Biochemist: What surface of the target, a NIL domain-containing protein, does this antibody Fv cover?

Target: MTKKRVHLTFTGKLTEEPILWQLSQTFDLVFNIRQADFTEGIGWIMAELEGEPQSLENGIEWLEARGVHVAPIEQDIVS

Starting design: VH: EVQLVESGGGLVQPGGSLRLSCAASGFTFSSNYMNWVRQAPGKGLEWVGQIFLKVTGYTTHYAESVKGRFTISRDDSKNSLYLQMNSLKTEDTAVYYCARTEGGYRSDFYWGQGTTVTVSS VL: DIVMTQTPLSLSVTPGQPASISCKSSQSLQVGPDLIYLNWVLQKPGQSPQRLIYEGSKRASGVPDRFSGSGSGTDFTLKISRVEAEDVGVYYCMQNLDLYTFGQGTKLEIK

Predicted starting complex, target first:
Amino acid sequence: MTKKRVHLTFTGKLTEEPILWQLSQTFDLVFNIRQADFTEGIGWIMAELEGEPQSLENGIEWLEARGVHVAPIEQDIVS
Amino acid sequence: EVQLVESGGGLVQPGGSLRLSCAASGFTFSSNYMNWVRQAPGKGLEWVGQIFLKVTGYTTHYAESVKGRFTISRDDSKNSLYLQMNSLKTEDTAVYYCARTEGGYRSDFYWGQGTTVTVSS
Amino acid sequence: DIVMTQTPLSLSVTPGQPASISCKSSQSLQVGPDLIYLNWVLQKPGQSPQRLIYEGSKRASGVPDRFSGSGSGTDFTLKISRVEAEDVGVYYCMQNLDLYTFGQGTKLEIK
Repeated sequence: MTKKRVHLTFTGKLTEEPILWQLSQTFDLVFNIRQADFTEGIGWIMAELEGEPQSLENGIEWLEARGVHVAPIEQDIVS
Repeated sequence: EVQLVESGGGLVQPGGSLRLSCAASGFTFSSNYMNWVRQAPGKGLEWVGQIFLKVTGYTTHYAESVKGRFTISRDDSKNSLYLQMNSLKTEDTAVYYCARTEGGYRSDFYWGQGTTVTVSS
Repeated sequence: DIVMTQTPLSLSVTPGQPASISCKSSQSLQVGPDLIYLNWVLQKPGQSPQRLIYEGSKRASGVPDRFSGSGSGTDFTLKISRVEAEDVGVYYCMQNLDLYTFGQGTKLEIK
């Protein structure tokens, strides 16, 4: 199980589609929304995604393939 | 080594058609979004269009200047990107670049060398 | 479509002097607290374009620190603190929020 924090940006018609629901139906991923704001034609979500590394990679690729911008958030790593 | 090599450019009359190809190597082609970008002589860069991945059914998007006349396709088994150009106009004269992106917020364009299309009588 | 407008379209600069290029977008390229969808690209004579700046202000790998980007919302600036001969070429701003749009380009020449 791996956890990644990401910013998702939705533009145009993507702001009206149930993208996160579709993601959850397609991949075995858990997500926790930390912040979100949707205005006319633009939306963004800061979320934490958790799952097996391959499921995370596939889910992010699926989001990007649908036109969602995925920006990873770098976290401090305690070595 | 990542390589994108465009071909198929040439001289064509207005109203004609031309098909450009881009051969890709050195990366996983099927996981990368592919683009066409053009540059008219003495002018700036203009994005032409993009083709997405198999999971979307290879969804395409186009600049308004080419909608209805140009069609982007790809063959992942041949690591190849195509641009079919129909109803060509003199303003379509340009160097055409194949370019890949990995998607995502920070992804960069990796550019090919370009192929020249000249549309004139 | 998001329209990108650059000024000036041409610059002639004495070596060692600063240069500044402005880019304006028809809508905000800043989304949320951290996301800026603005890039600067340089096309040197006879070469393919290369990225200089991403996220409005971050230098791409290998780009000298005399190049800096700033701005937010709809207004962005590229600065070169001391222009060198190898900086000759055409500079484009480019948005990657909604597909891709380039500015008209700014040709930098050495005086």

Structural biologist: The light chain covers a sheet bearing His7, Thr9, Thr11, Ile42, Trp44 and His69, while the heavy chain reaches Ala71 and a helix at Glu64 and Ala65. All structures and outcomes are computed predictions, with nothing measured in a lab. Numbering is sequential along each chain, and residues not called heavy or light belong to the target.

Biochemist: What comes of heavy tyrosine 33 to phenylalanine with light aspartate 98 to leucine?

Structural biologist: The tyrosine hydrogen-bonds to Glu64's backbone and touches Ala65; the aspartate grazes Thr11. Predicted binding is greatly improved, making this the working design. Phenylalanine keeps the Ala65 contact, and leucine rests against Thr11 and Ile42, a patch that probably prefers hydrocarbon to charge. Either mutation could be responsible.

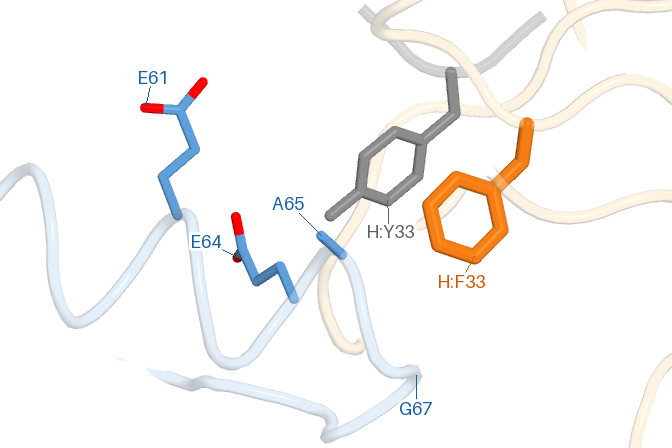
Heavy tyrosine 33 to phenylalanine near Glu64 and Ala65, with the old side chain gray, the new orange and target residues blue. These views use one predicted model apiece and draw its polar contacts as dashes; only those that persist from model to model count as bonds in the text.

Biochemist: And heavy tyrosine 105 to valine, with light glycine 32 to phenylalanine, proline 33 to alanine and asparagine 96 to histidine?

Structural biologist: The tyrosine touches Ala71, and the proline Trp44 and Met46; the others only skim the target. Predicted binding is sharply reduced. No reliable pose emerges, so the cause is unclear.

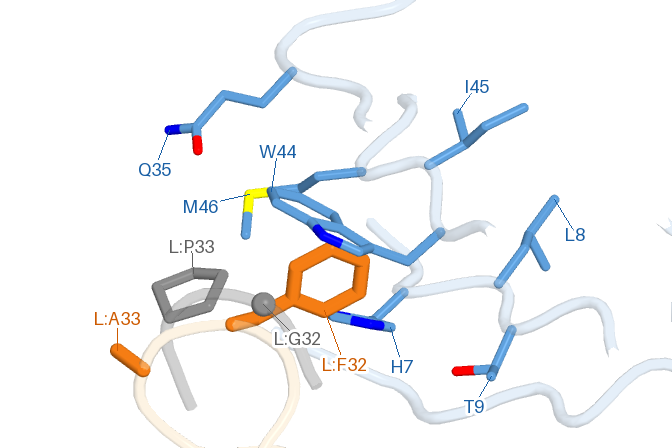
Light glycine 32 to phenylalanine and proline 33 to alanine, overlaid on the earlier pose near His7, Trp44 and Met46.

Biochemist: What about heavy phenylalanine 52 to glutamine and glycine 103 to arginine?

Structural biologist: The phenylalanine brushes Ala65 through Gly67, and the glycine Glu64. Predicted binding is improved, and both mutations join the working design. Glutamine makes no lasting contact, but arginine forms a salt bridge with Glu64, a plausible source of the gain.

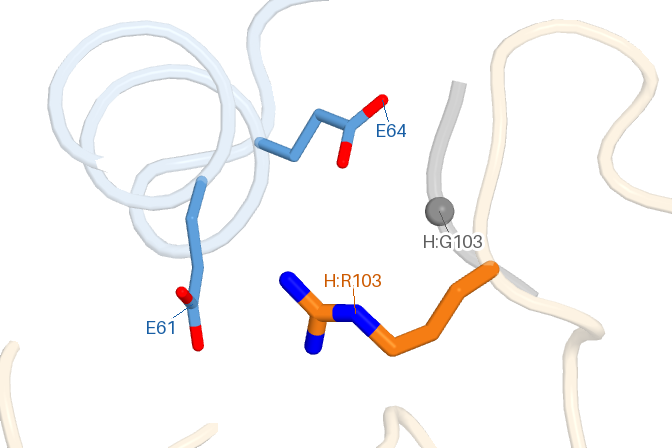
Heavy glycine 103 to arginine beside Glu61 and Glu64.

Biochemist: Heavy phenylalanine 33 to valine and leucine 53 to tryptophan?

Structural biologist: Both originals touch Ala65, and the phenylalanine also Gly67. This variant has reduced predicted binding. Tryptophan lies against the helix and hydrogen-bonds to Glu61, but the shorter valine loses contact, which may outweigh that.

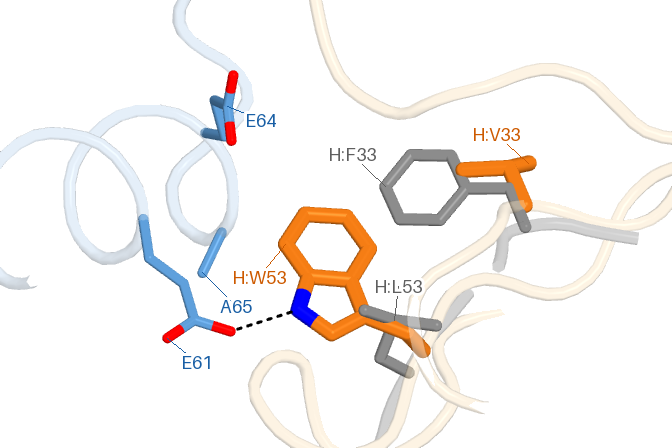
Heavy leucine 53 to tryptophan and phenylalanine 33 to valine near Glu61 and Ala65, with the old binder overlaid on the new pose.

Biochemist: Heavy arginine 103 to histidine, with light leucine 97 to glutamine?

Structural biologist: The arginine pairs with Glu64, and the leucine meets Ile42. Predicted binding is reduced. Histidine trades the salt bridge for a hydrogen bond and packing, while glutamine sets a polar group by nonpolar Ile42; either could hurt.

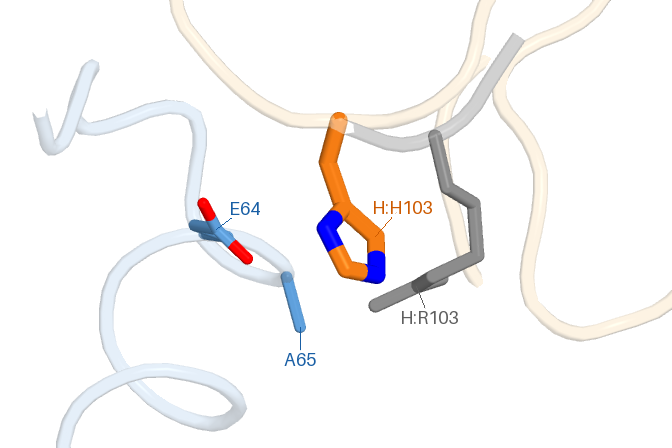
Heavy arginine 103 to histidine near Glu64 and Ala65, with the old binder overlaid on the new pose.

Biochemist: How about heavy glycine 104 to valine and light tyrosine 37 to phenylalanine?

Structural biologist: The glycine grazes Glu64; the tyrosine packs against and hydrogen-bonds to Thr9 and His69. Predicted binding is essentially unchanged, so the working design stays. Valine finds no steady partner, while phenylalanine preserves the packing, suggesting that the ring matters more than its hydroxyl.

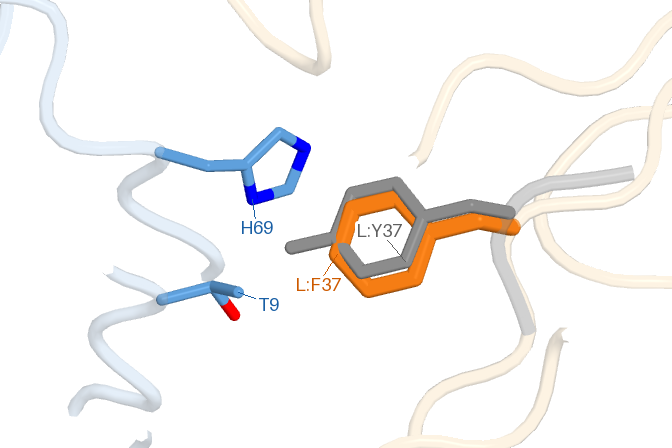
Light tyrosine 37 to phenylalanine beside Thr9 and His69.

Biochemist: Heavy tyrosine 105 to histidine and light leucine 97 to histidine?

Structural biologist: The tyrosine lies along Val70, Ala71 and Pro72, and the leucine on Ile42. Here predicted binding is greatly reduced. Histidine may be too polar for these surfaces, but there is no trustworthy pose to judge from.

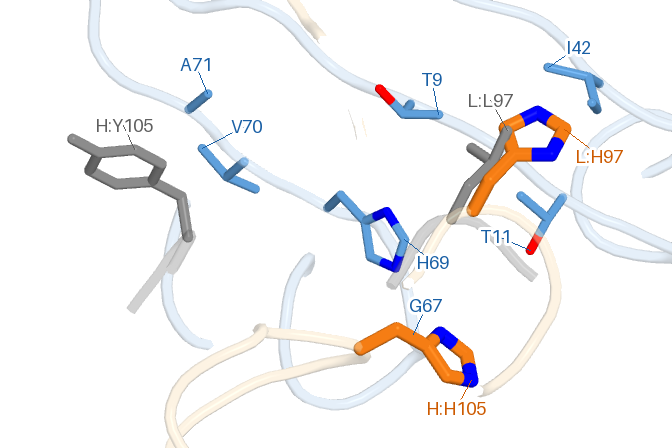
Heavy tyrosine 105 and light leucine 97 to histidine, overlaid on the earlier pose near Ala71 and Ile42.

Biochemist: Heavy proline enters with arginine 103 to proline and serine 107 to alanine, alongside light glutamine 30 to leucine and aspartate 34 to isoleucine. What happens?

Structural biologist: Of these, only the arginine has a steady partner, Glu64. Predicted binding is improved, and the working design takes all four. Proline rests on Glu64, and isoleucine reaches His7, Ile73 and Ile77. That new hydrophobic contact may more than repay the lost salt bridge, though no mutation is isolated.

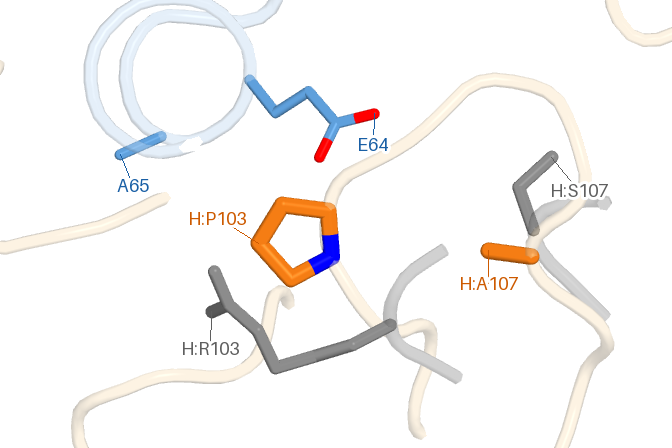
Heavy arginine 103 to proline and serine 107 to alanine, with Glu64, Ala65 and the old binder overlaid on the new pose.

Biochemist: Heavy leucine 53 to isoleucine and glycine 104 to alanine, with light leucine 35 to aspartate and leucine 97 to isoleucine?

Structural biologist: In order, the originals touch Ala65, Glu64 faintly, His7 with Ala71, and Ile42. Predicted binding is strongly reduced. Aspartate hydrogen-bonds to Thr9 and His69 but leaves Ala71; alanine meets Glu64, and heavy Tyr105 loses Val70 and Ala71. The new polar bonds apparently cannot replace that packing.

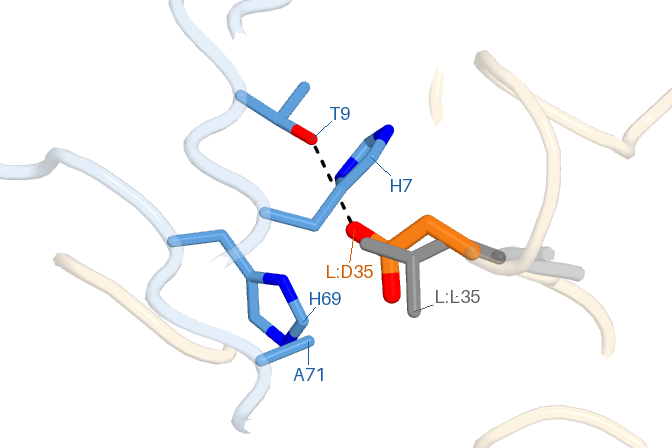
Light leucine 35 to aspartate among His7, Thr9, His69 and Ala71.

Biochemist: What of heavy phenylalanine 33 to isoleucine with light tyrosine 37 to asparagine?

Structural biologist: The phenylalanine now only brushes the helix, while the tyrosine holds Thr9 and His69. The pair leaves predicted binding greatly reduced. Isoleucine touches Ala65, and asparagine keeps a hydrogen bond to His69, but the missing ring packing is probably costly.

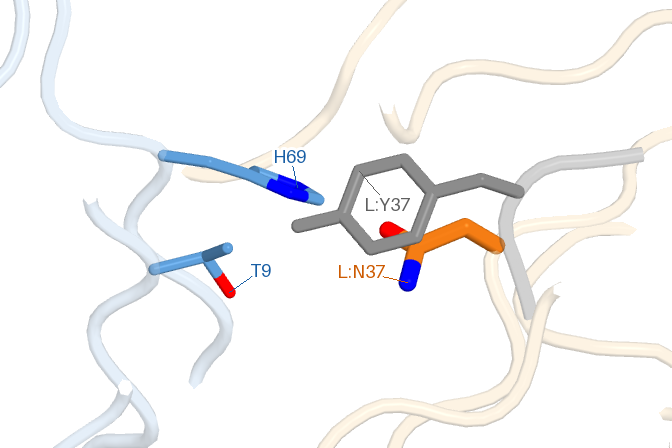
Light tyrosine 37 to asparagine beside Thr9 and His69.

Biochemist: Heavy valine 55 to arginine and tyrosine 105 to isoleucine?

Structural biologist: The valine meets Ala65 and Arg66; the tyrosine spans His69, Val70 and Ala71. Predicted binding is reduced. Arginine retains only Ala65 and isoleucine only His69, so thinner packing is a likely cause.

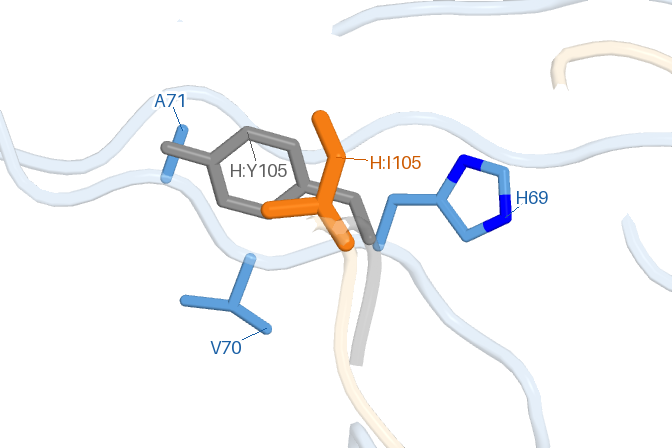
Heavy tyrosine 105 to isoleucine near His69, Val70 and Ala71.

Biochemist: Heavy proline 103 to arginine and glycine 104 to arginine, with light leucine 35 to phenylalanine and tyrosine 37 to asparagine?

Structural biologist: The heavy pair sits by Glu64; the light pair covers His7, Ala71, Thr9 and His69. Predicted binding is sharply reduced. Phenylalanine keeps the leucine's contacts, but neither arginine forms a salt bridge and asparagine scarcely reaches His69. Losing the tyrosine ring may again contribute.

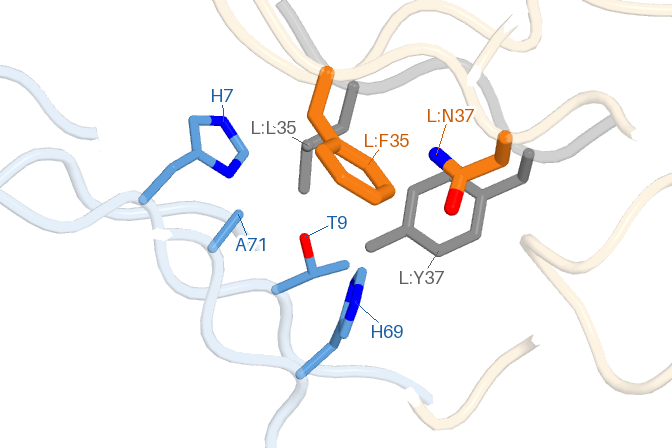
Light leucine 35 to phenylalanine and tyrosine 37 to asparagine near His7, Thr9 and His69.

Biochemist: And heavy tyrosine 105 to glutamine with light valine 31 to tyrosine?

Structural biologist: The heavy tyrosine covers His69 through Ala71; the valine touches Trp44 and has a backbone hydrogen bond to His7. Predicted binding comes out reduced. The new light tyrosine reaches Thr9 and Ile42 through Trp44, but glutamine holds nothing steadily, which probably outweighs those gains.

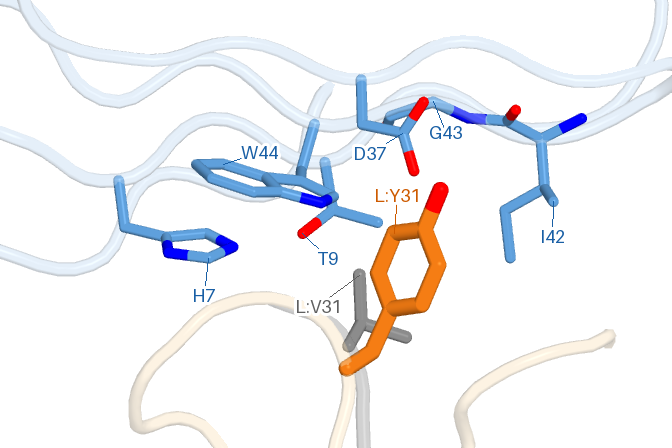
Light valine 31 to tyrosine near Thr9, Ile42, Gly43 and Trp44.

Biochemist: Heavy phenylalanine 33 to histidine and light tyrosine 37 to histidine?

Structural biologist: The phenylalanine skims the helix, and the tyrosine sits on Thr9 and His69. This variant's predicted binding is greatly reduced. Heavy His33 stays marginal, while light His37 hydrogen-bonds to His69 without packing, suggesting that a smaller, polar ring is insufficient.

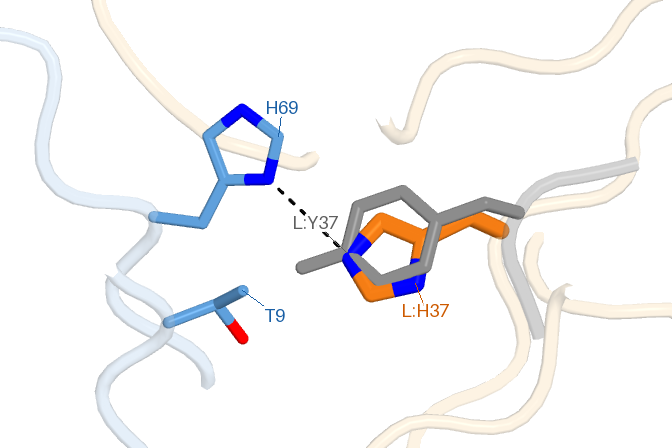
Light tyrosine 37 to histidine beside Thr9 and His69.

Biochemist: What about heavy phenylalanine 33 to tyrosine and proline 103 to isoleucine?

Structural biologist: The phenylalanine grazes Glu64, Ala65 and Gly67; the proline rests on Glu64. Predicted binding is reduced. Tyrosine hydrogen-bonds to Gly67's backbone and isoleucine touches Glu64 and Ala65, so the contacts don't explain the loss.

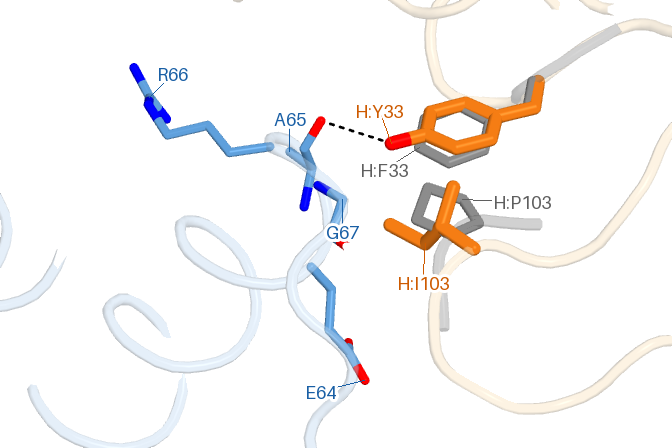
Heavy phenylalanine 33 to tyrosine and proline 103 to isoleucine near Glu64 through Gly67.

Biochemist: Heavy tyrosine 105 to leucine, with light leucine 35 to glutamine, tyrosine 37 to leucine and leucine 98 to aspartate?

Structural biologist: Together the originals cover His7, Thr9, Thr11, Ile42 and His69 through Ala71. Predicted binding is strongly reduced. Heavy Leu105 and light Asp98 lose contact, light Gln35 hydrogen-bonds to Thr9, and light Leu37 keeps only His69. Too much of the sheet is probably uncovered.

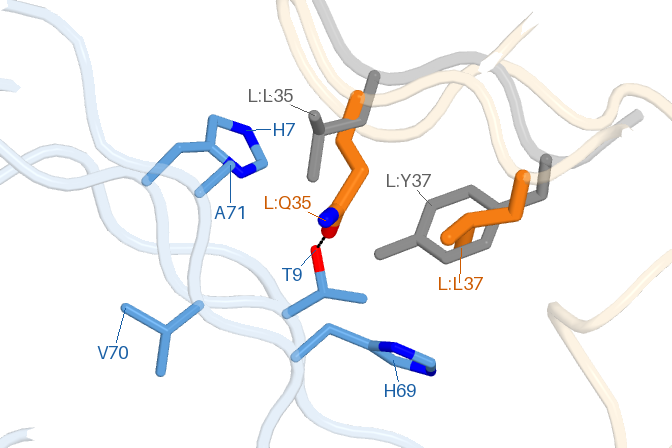
Light leucine 35 to glutamine and tyrosine 37 to leucine near Thr9 and His69.

Biochemist: Heavy proline 103 to asparagine with light leucine 98 to histidine?

Structural biologist: The proline meets Glu64, and the leucine Thr11 and Ile42. The result is reduced predicted binding. Asparagine keeps Glu64, but histidine retains only Thr11, so the lost nonpolar contact may matter.

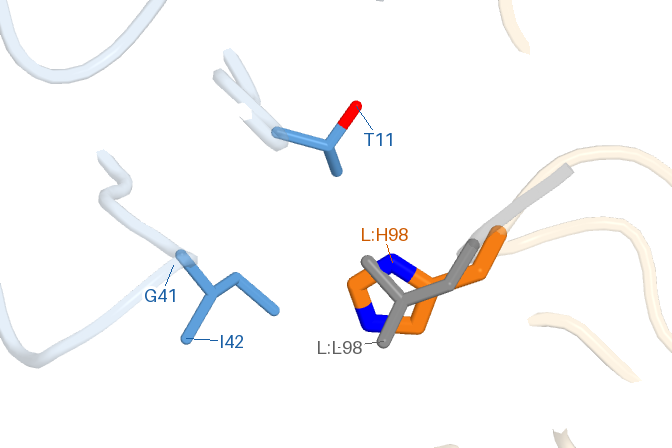
Light leucine 98 to histidine near Thr11, Gly41 and Ile42.

Biochemist: Heavy threonine 56 to glutamate and tyrosine 105 to tryptophan?

Structural biologist: The threonine touches Arg66, and the tyrosine His69 through Ala71. Predicted binding is greatly reduced. Glutamate forms a salt bridge with Arg66 but approaches Glu17, and tryptophan swaps Val70 packing for a backbone hydrogen bond. Charge repulsion or extra bulk could be to blame.

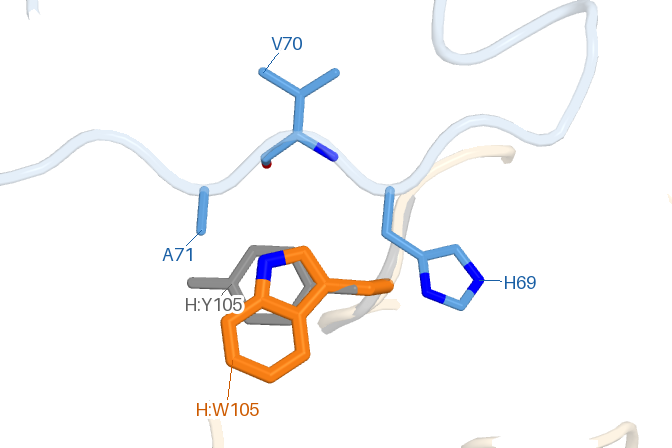
Heavy tyrosine 105 to tryptophan near His69, Val70 and Ala71.

Biochemist: Which design is best overall?

Structural biologist: The working design carrying heavy Phe33, Gln52, Pro103 and Ala107 with light Leu30, Ile34 and Leu98. Its predicted binding is greatly improved over the start, and its interface is modelled confidently.

Final design: VH: EVQLVESGGGLVQPGGSLRLSCAASGFTFSSNFMNWVRQAPGKGLEWVGQIQLKVTGYTTHYAESVKGRFTISRDDSKNSLYLQMNSLKTEDTAVYYCARTEPGYRADFYWGQGTTVTVSS VL: DIVMTQTPLSLSVTPGQPASISCKSSQSLLVGPILIYLNWVLQKPGQSPQRLIYEGSKRASGVPDRFSGSGSGTDFTLKISRVEAEDVGVYYCMQNLLLYTFGQGTKLEIK

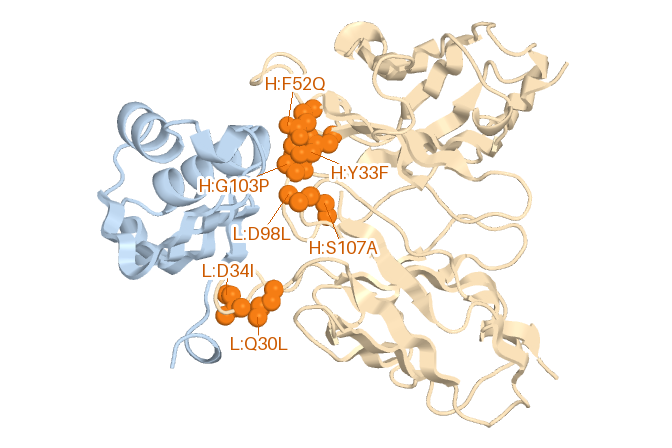
The final complex, with the target pale blue, the binder pale orange and side chains that differ from the start as orange spheres.

Biochemist: So what does this target want from a binder?

Structural biologist: The predictions favor broad nonpolar coverage of the sheet, though grouped mutations make individual credit uncertain. Light 37 suits tyrosine or phenylalanine over Thr9 and His69. Heavy 105 suits tyrosine along His69 through Ala71, and every variant replacing it fares worse. Around them, light Ile34 and Leu35 cover the His7 region, light Val31 and Pro33 meet Trp44, and light Leu97 and Leu98 meet Ile42. On the helix, heavy Leu53, Val55, Thr56 and Pro103 supply uncharged packing.

The predictions argue against polar replacements at light 35, 97 and 98, against an acid near Glu17, and against giving up packing to gain hydrogen bonds.